# A nanobody against ribosomal protein eL24

The surface covered by the starting nanobody spanned a small sheet, the loops beside it and parts of the neighbouring helices of eL24, a protein of the large ribosomal subunit. It offered nonpolar side chains, exposed backbone groups and several charged residues. Every structure and binding outcome described here was predicted by computation, and none came from an assay.

Target sequence: MEKRKCSFCGVAIEQGTGKLYARKDGTVFYFCSSKCQRNLNLGRIPRKVRWTEAGRKARGKAAK

Starting nanobody: QVQLVESGGGLVQAGGSLRLSCTASGRTSDVFQMAWFRQAPGKEREFLATVLLFYGEPYYMDSVKGRFTISRDKGKNTVYLQMDSLKPEDTAVYYCTALELGHGRTRYWGQGTQVTVSS

Folding the sequences together gives this model.
């Protein structure tokens, strides 16, 4: 079973932890922490944030 | 603006399978999620499944969990909806959508593709 990844930072989240936010309009977010939720709610874009998986990929620091 | 091109709809017998595809083009760098909806005649639009384009994480509504699979091509803004064990009640127009990030969080909609499941 694959663990869910945080919608903002991309870190794998243990089943039964984290916060799932799913709206009927198709908006779905899964957060590992309040930090990531706040960042997304403030309008920050994961690929522009250096400490997220998407941000590291954008700067050429792809995981091996 | 984001443009969406859907394909793969058609007529299929009950119990059969069908794969829909959708490609997003245009200003796609901020597209965060792509999602599938459907609307049957006389009913409200129903959200089915979504996938995060940054991380590939899927989410399914219970109504389709286990029968439908959303997936994406790596490095592309193309998503697929694999529909298995189709039933006549799955007959609907299926819409691809793309959710753009930013303060506005704009959702773009495709034209829809008809899926008809015959008994």
């Amino acid at each position: 079973m694959e663990k869910r990844k945080c919608s903002f930072c991309g870190v794998a989240i243990e089943q039964g932890t984290g916060k799932l936010y799913a709206r009927k309009d198709g908006t779905v977010f899964y957060f590992c922490s309040s930090k990531c939720q706040r960042n997304l709610n403030l309008g920050r874009i994961p690929r522009k944030v250096r400490w997220t998986e998407a941000g590291r990929k954008a700067r050429g620091k792809a995981a091996k | 603006q984001v443009q969406l091109v859907e394909s793969g709809g058609g007529l299929v017998q009950a119990g059969g399978s069908l794969r829909l595809s959708c490609t997003a083009s245009g200003r796609t760098s901020d597209v965060f999620q792509m999602a599938w909806f459907r609307q049957a005649p006389g009913k409200e639009r129903e959200f089915l499944a979504t996938v995060l384009l940054f991380y590939g994480e899927p989410y399914y509504m219970d109504s389709v969990k286990g029968r439908f699979t959303i997936s994406r091509d790596k490095g592309k803004n193309t998503v697929y909806l694999q529909m298995d064990s189709l039933k006549p009640e799955d007959t609907a127009v299926y819409y691809c959508t793309a959710l753009e990030l930013g303060h506005g969080r704009t959702r773009y909609w495709g034209q829809g593709t008809q899926v008809t499941v015959s008994s």

Residues are numbered sequentially along each chain, without an antibody numbering scheme. In the starting model, the binder's CDR1 met target Arg47, its CDR2 laid Tyr55 against the loop around target Phe8, and its CDR3 hydrogen-bonded to the target backbone. Each mutant was built from the current lead, the best design up to that point, and compared with it.

## P58T and H103R

It would seem from the models that P58T with H103R left affinity for the target higher. In CDR2, Pro58 had made no lasting contact, whereas the backbone of Thr58 hydrogen-bonded to target Arg4 and Tyr30. In CDR3, Arg103 only grazed target Leu42 and Gly43, as histidine had. Replacing proline frees a backbone NH, a plausible source of the gain, although neither change was tested alone. Both were carried forward.

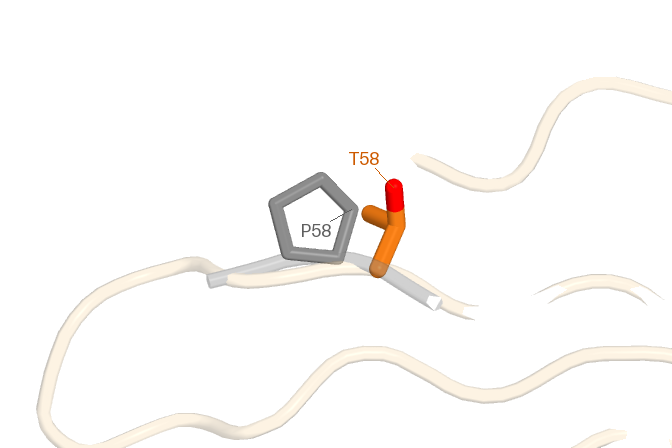
The P58T site, with the old side chain in gray and the new one in orange; target residues, blue in these close-ups, lay too far away to be drawn. Each close-up shows one of several predicted models, with close polar atoms joined by dashes; a bond that most other predictions lack is treated as absent in the text.

## L99R

In the L99R mutant, predicted recognition of the target was about equal to that of the current lead. Leu99 of CDR3 had brushed target Thr27, and arginine formed a hydrogen bond to it. Binder Gln33, however, lost its bond to the backbone of target Val28, so the exchange may have cancelled out. The change was not kept.

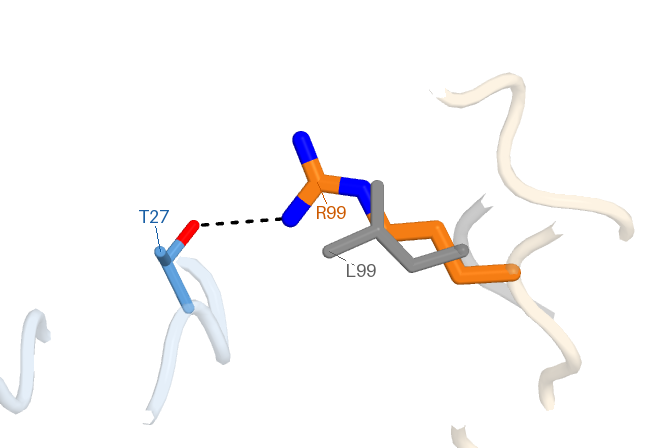
L99R beside target Thr27.

## S29Y

With S29Y, the modelled binder held the target about as firmly as before. Ser29 of CDR1 had only slight contact with target Arg47 in the current lead, while tyrosine lay against it and made a hydrogen bond. Binder Leu52 meanwhile lost contact with target Val28. The added contact brought no net benefit, and serine stayed.

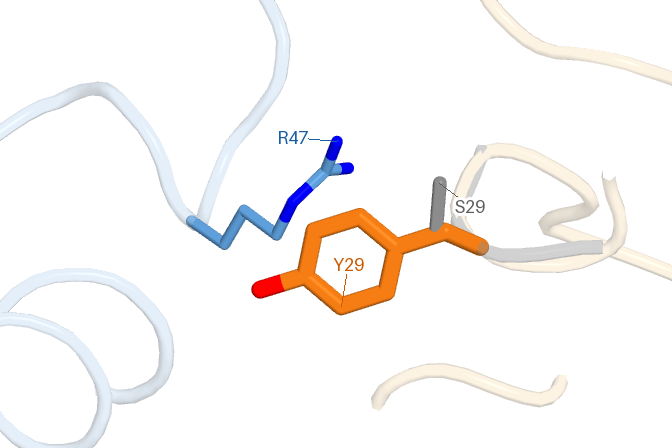
S29Y beside target Arg47.

## Q33D, L53W, F54E and L99R

In our computational screen, Q33D, L53W, F54E and L99R together were predicted to strengthen binding. In CDR1, Asp33 gave up the hydrogen bonds that glutamine had made to the backbone of target Gly26 and Val28. In CDR2, position 53 had no stable contact as either residue, and position 54 moved from target Pro46 to Ala54. Arg99 skimmed the target from Gly26 to Phe29, and binder Phe32 gained contact with target Leu40. These contacts did not single out a cause. The mutant became the current lead.

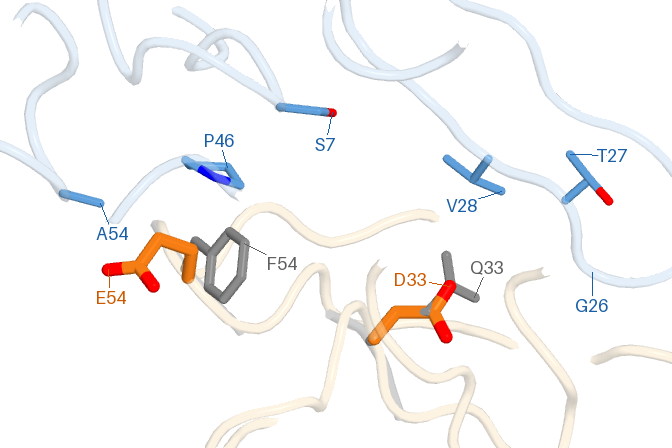
Q33D and F54E with target Ser7, Gly26, Thr27, Val28, Pro46 and Ala54.

## S29Q and G102N

The interaction made by the S29Q and G102N mutant was predicted to lose strength against the current lead. Gln29 kept the backbone hydrogen bond to target Arg47, and Asn102 brushed target Ile45 where glycine had brushed Gly43. Nearby in CDR3, Leu101 shifted from target Ile45 to Leu40, and Arg105 lost its hold on target Phe29 and the Leu40 backbone. Losing a flexible glycine may have reshaped the loop, but the changes were not separated. Both were dropped.

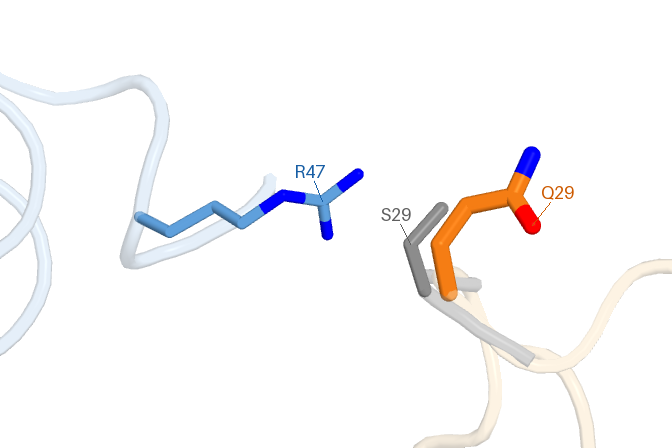
S29Q beside target Arg47.

## D33Q

It would seem from the prediction that D33Q, a return to the original residue, left affinity lower. Glutamine regained a hydrogen bond to the backbone of target Gly26, which aspartate had hardly reached. Yet binder Phe32 lost target Leu40, Arg105 lost target Phe29, and Arg107 moved its backbone partner from target Gly26 to Asp25. This single change showed that Asp33 was preferred in this setting, perhaps because a shorter side chain let its neighbours settle better. Aspartate was retained.

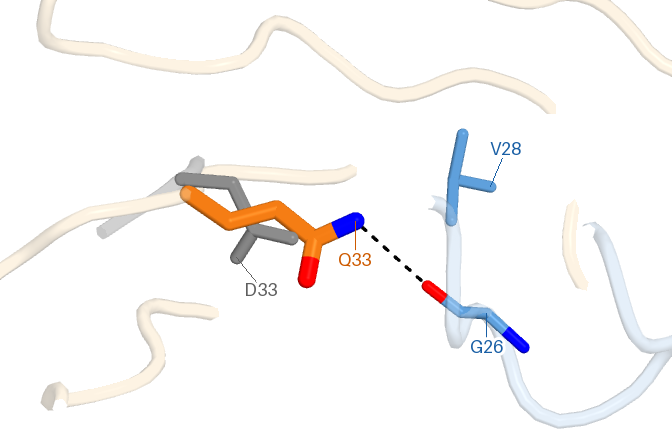
D33Q with target Gly26 and Val28.

## E57G

In the E57G mutant, predicted recognition of the target was greatly improved over the current lead. Glu57 of CDR2 had formed a salt bridge with target Arg4, bonded to the Lys5 backbone and rested against Tyr30. Glycine merely grazed target Lys3 and Lys5, while binder Phe32 and Leu52 gained contact with target Ser7. Contacts alone did not explain so large a gain. Glycine may have relieved crowding or allowed a better backbone conformation, and a confined carboxylate can cost more in lost hydration than its salt bridge repays. The change was kept.

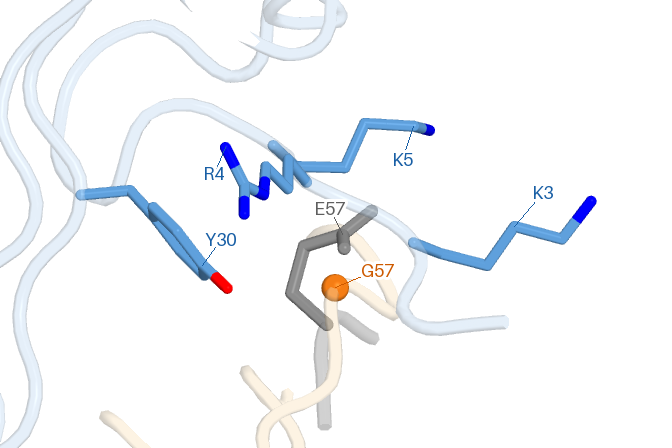
E57G with target Lys3, Arg4, Lys5 and Tyr30.

## V31I

With V31I, the binder was predicted to hold the target about as firmly. Neither valine nor isoleucine at this CDR1 position made a persistent contact, so the extra carbon presumably had nothing to engage. Valine stayed.

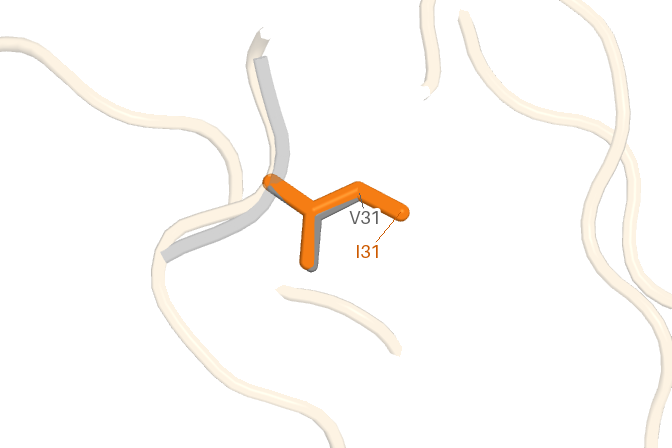
The V31I site, with no target residue near enough to be drawn.

## L52N

In our computational screen, L52N was predicted to strengthen binding. Leu52 of CDR2 had leaned on target Lys5 and Ser7, whereas asparagine only brushed Ser7. Binder Tyr55 regained contact with Ser7, and the Thr58 backbone bonded to target Tyr30. A compact polar residue may have suited this polar spot and let the loop seat more closely. Asn52 joined the current lead.

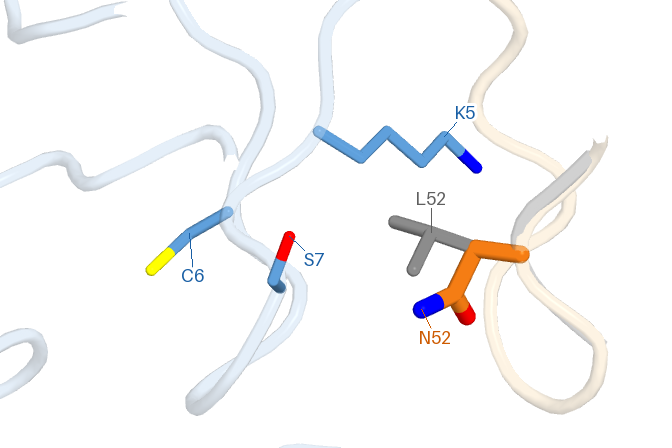
L52N with target Lys5, Cys6 and Ser7.

## E54Y, G56R, G57S and T58S

The interaction made by the E54Y, G56R, G57S and T58S mutant was predicted to lose much strength against the current lead. Tyr54 lay against target Ala54 and Lys57 but could not keep glutamate's salt bridge to that lysine. Arg56 found no steady partner, and Ser57 only skimmed target Lys3 to Lys5. Ser58 lost the hydrogen bonds that threonine had made with the target Lys3 backbone and Tyr30, and binder Tyr60 came away from target Glu2. Replacing both glycines may have disturbed the pairing of CDR2 with the target's N-terminal segment, though no single change could be blamed. None was kept.

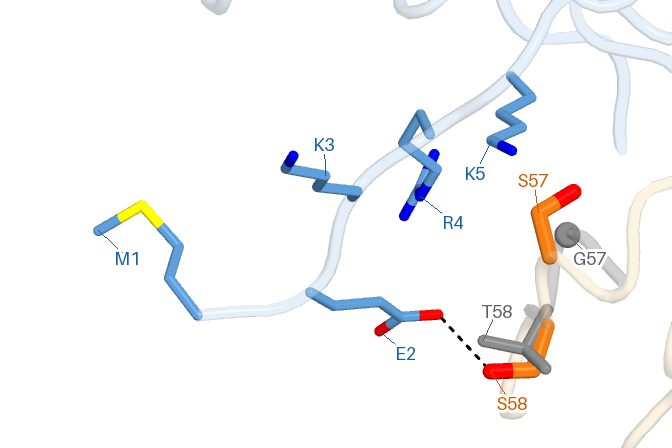
T58S and G57S beside the target segment from Met1 to Lys5.

## D33N, Y55W, Y59L and R99N

It would seem from the models that D33N, Y55W, Y59L and R99N left affinity far lower, and no reliable bound arrangement emerged. In the current lead, Tyr55 had nestled among target Lys5, Ser7 to Gly10, Glu53 and Ala54, bonding to the backbone of Phe8 and Ala54. Tyr59 had covered target Leu20, Ala22 and Val28, while Asp33 grazed Val28 and Arg99 bonded to its backbone. Tryptophan is bulkier than tyrosine and lacks its hydroxyl, and leucine offers less surface, so either could have hurt. The mutant was set aside.

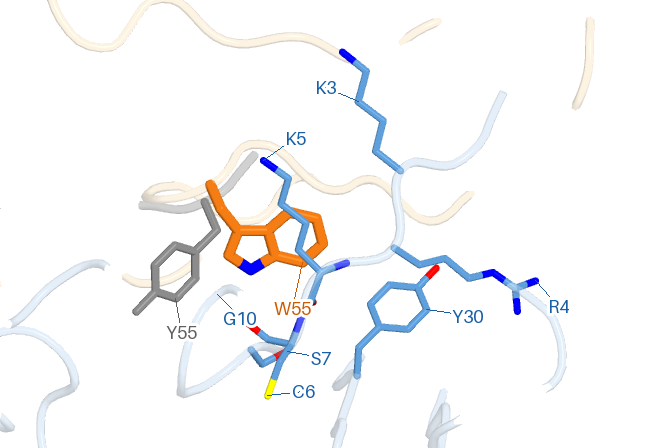
Y55W laid onto the earlier design's pose, with target Lys3 to Ser7, Gly10 and Tyr30.

## G104R

In the G104R mutant, predicted recognition was about equal to that of the current lead. This CDR3 position made no sustained contact as glycine or arginine, suggesting that the added side chain faced solvent. The change was not adopted.

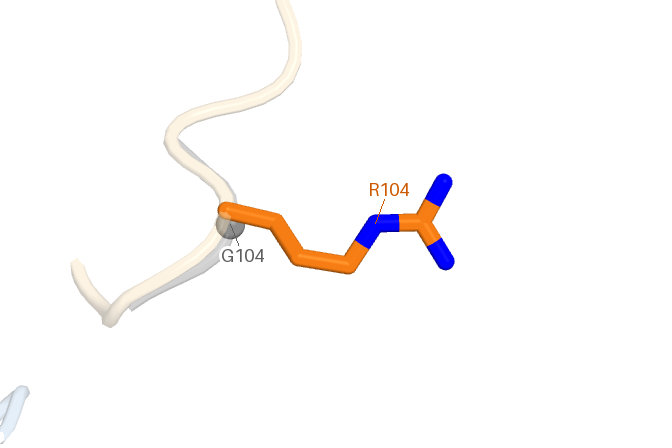
The G104R site, with no target residue within drawing range.

## L101R

With L101R, the binder was predicted to hold the target far less firmly, and the complex could not be modelled with confidence. Leu101 of CDR3 had rested against target Ile45. Arginine probably spoiled this nonpolar contact, and it would also have brought positive charge near target Arg47. Leucine was retained.

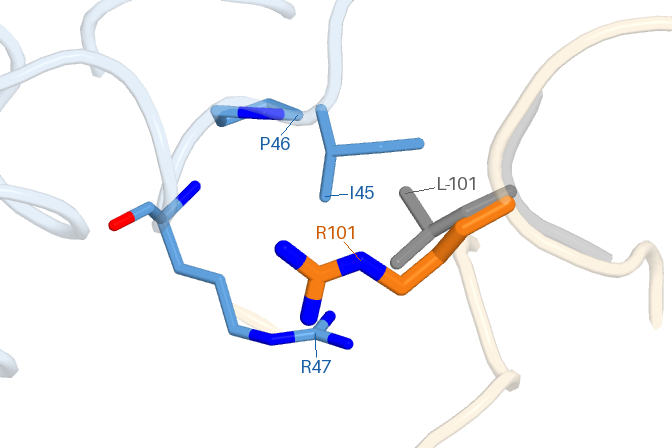
L101R laid onto the earlier design's pose, with target Ile45, Pro46 and Arg47.

## V31I in a new background

In our computational screen, V31I, now alongside Asn52, was predicted to leave binding essentially unchanged. Neither side chain engaged the target from this CDR1 position, and valine again stayed.

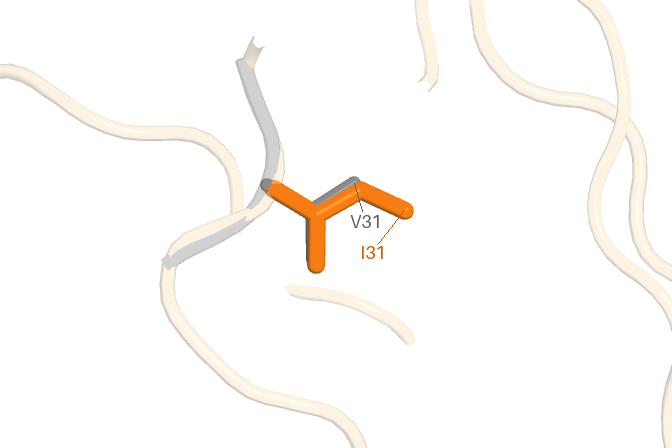
The V31I site, again with no target residue close enough to show.

## G57Q, Y59N, R99E and L101F

The interaction made by the G57Q, Y59N, R99E and L101F mutant was predicted to be far weaker than that of the current lead. Gln57 pressed against target Lys5, which glycine had only grazed. Asn59 bonded to target Tyr30 and kept Val28, but lost tyrosine's reach to Leu20 and Ala22. Glu99 traded arginine's bond to the target Val28 backbone for a salt bridge with Arg23, and Phe101 touched target Pro46 as well as Ile45. Binder Thr58 lost its backbone pairing with target Lys3, and Thr50 lost Val28. The new contacts apparently could not offset these losses in CDR2, and all the changes were dropped.

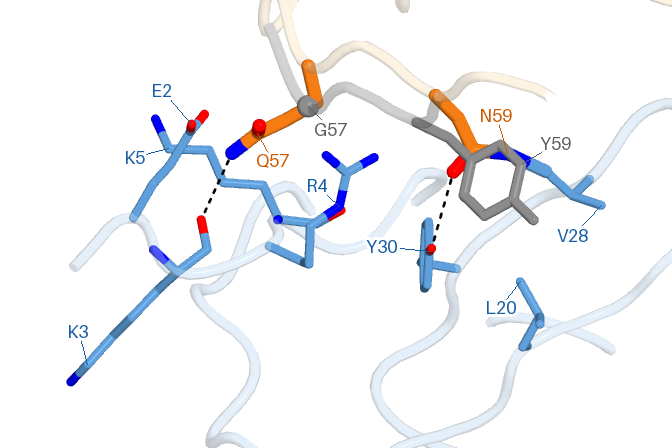
Y59N and G57Q with target Glu2 to Lys5, Leu20, Val28 and Tyr30.

## Y59L, G102S, R103W and R107Y

It would seem from the prediction that Y59L, G102S, R103W and R107Y left affinity far lower, with no dependable placement of the binder. The changes removed the Tyr59 ring from target Leu20, Ala22 and Val28, and replaced Arg107, which had bonded to the target Gly26 backbone. Gly102 and Arg103 had only skirted the target around Gly43. Every mutant lacking Tyr59 fared much worse, which suggested a need for its ring, but each carried other changes too. This one was not kept.

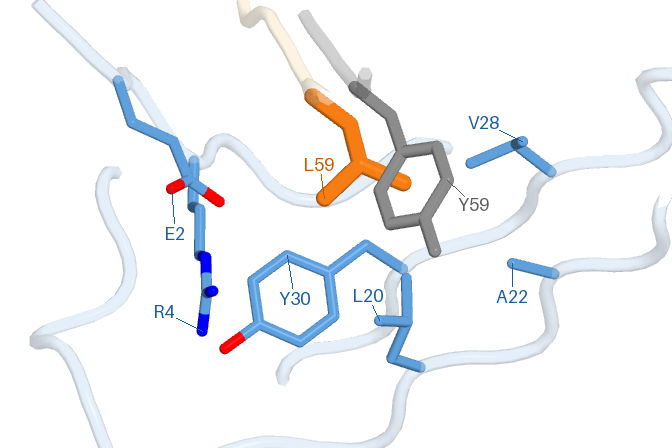
Y59L with target Glu2, Arg4, Leu20, Ala22, Val28 and Tyr30.

## What the predictions favored

The best design carried Q33D, L52N, L53W, F54E, E57G, P58T, L99R and H103R. It was predicted to bind far better than the starting nanobody, through a confidently modelled interface.

Final nanobody: QVQLVESGGGLVQAGGSLRLSCTASGRTSDVFDMAWFRQAPGKEREFLATVNWEYGGTYYMDSVKGRFTISRDKGKNTVYLQMDSLKPEDTAVYYCTARELGRGRTRYWGQGTQVTVSS

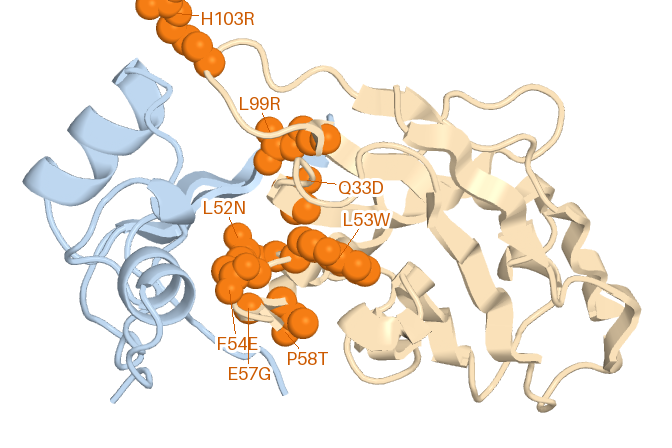
The final complex, with the target in pale blue, the binder in pale orange and the side chains that differ from the start as orange spheres.

The predictions favored aromatic and nonpolar cover at several sites: binder Tyr55 against the target's Phe8 loop, Tyr59 over Leu20, Ala22 and Val28, Phe32 against Phe29 and Leu40, and Leu101 on Ile45. Of these, only position 101 was tested alone. Around them, binder Thr58 paired with the target Lys3 backbone, and Arg99, Arg105 and Arg107 bonded to backbone groups of target Val28, Leu40 and Gly26. Binder Asp30 and Glu54 supplied acidic partners for target Arg47 and Lys57.

Single changes favored compact side chains in the binder: glycine over glutamate at 57, asparagine over leucine at 52 and aspartate over glutamine at 33, even though each made fewer direct contacts. Added bulk at 29, 31 or 104 brought no predicted gain. The models argued against arginine at 101 and, less directly, against replacing the CDR2 glycines and tyrosines or accepting a new polar contact at the expense of that loop's fit.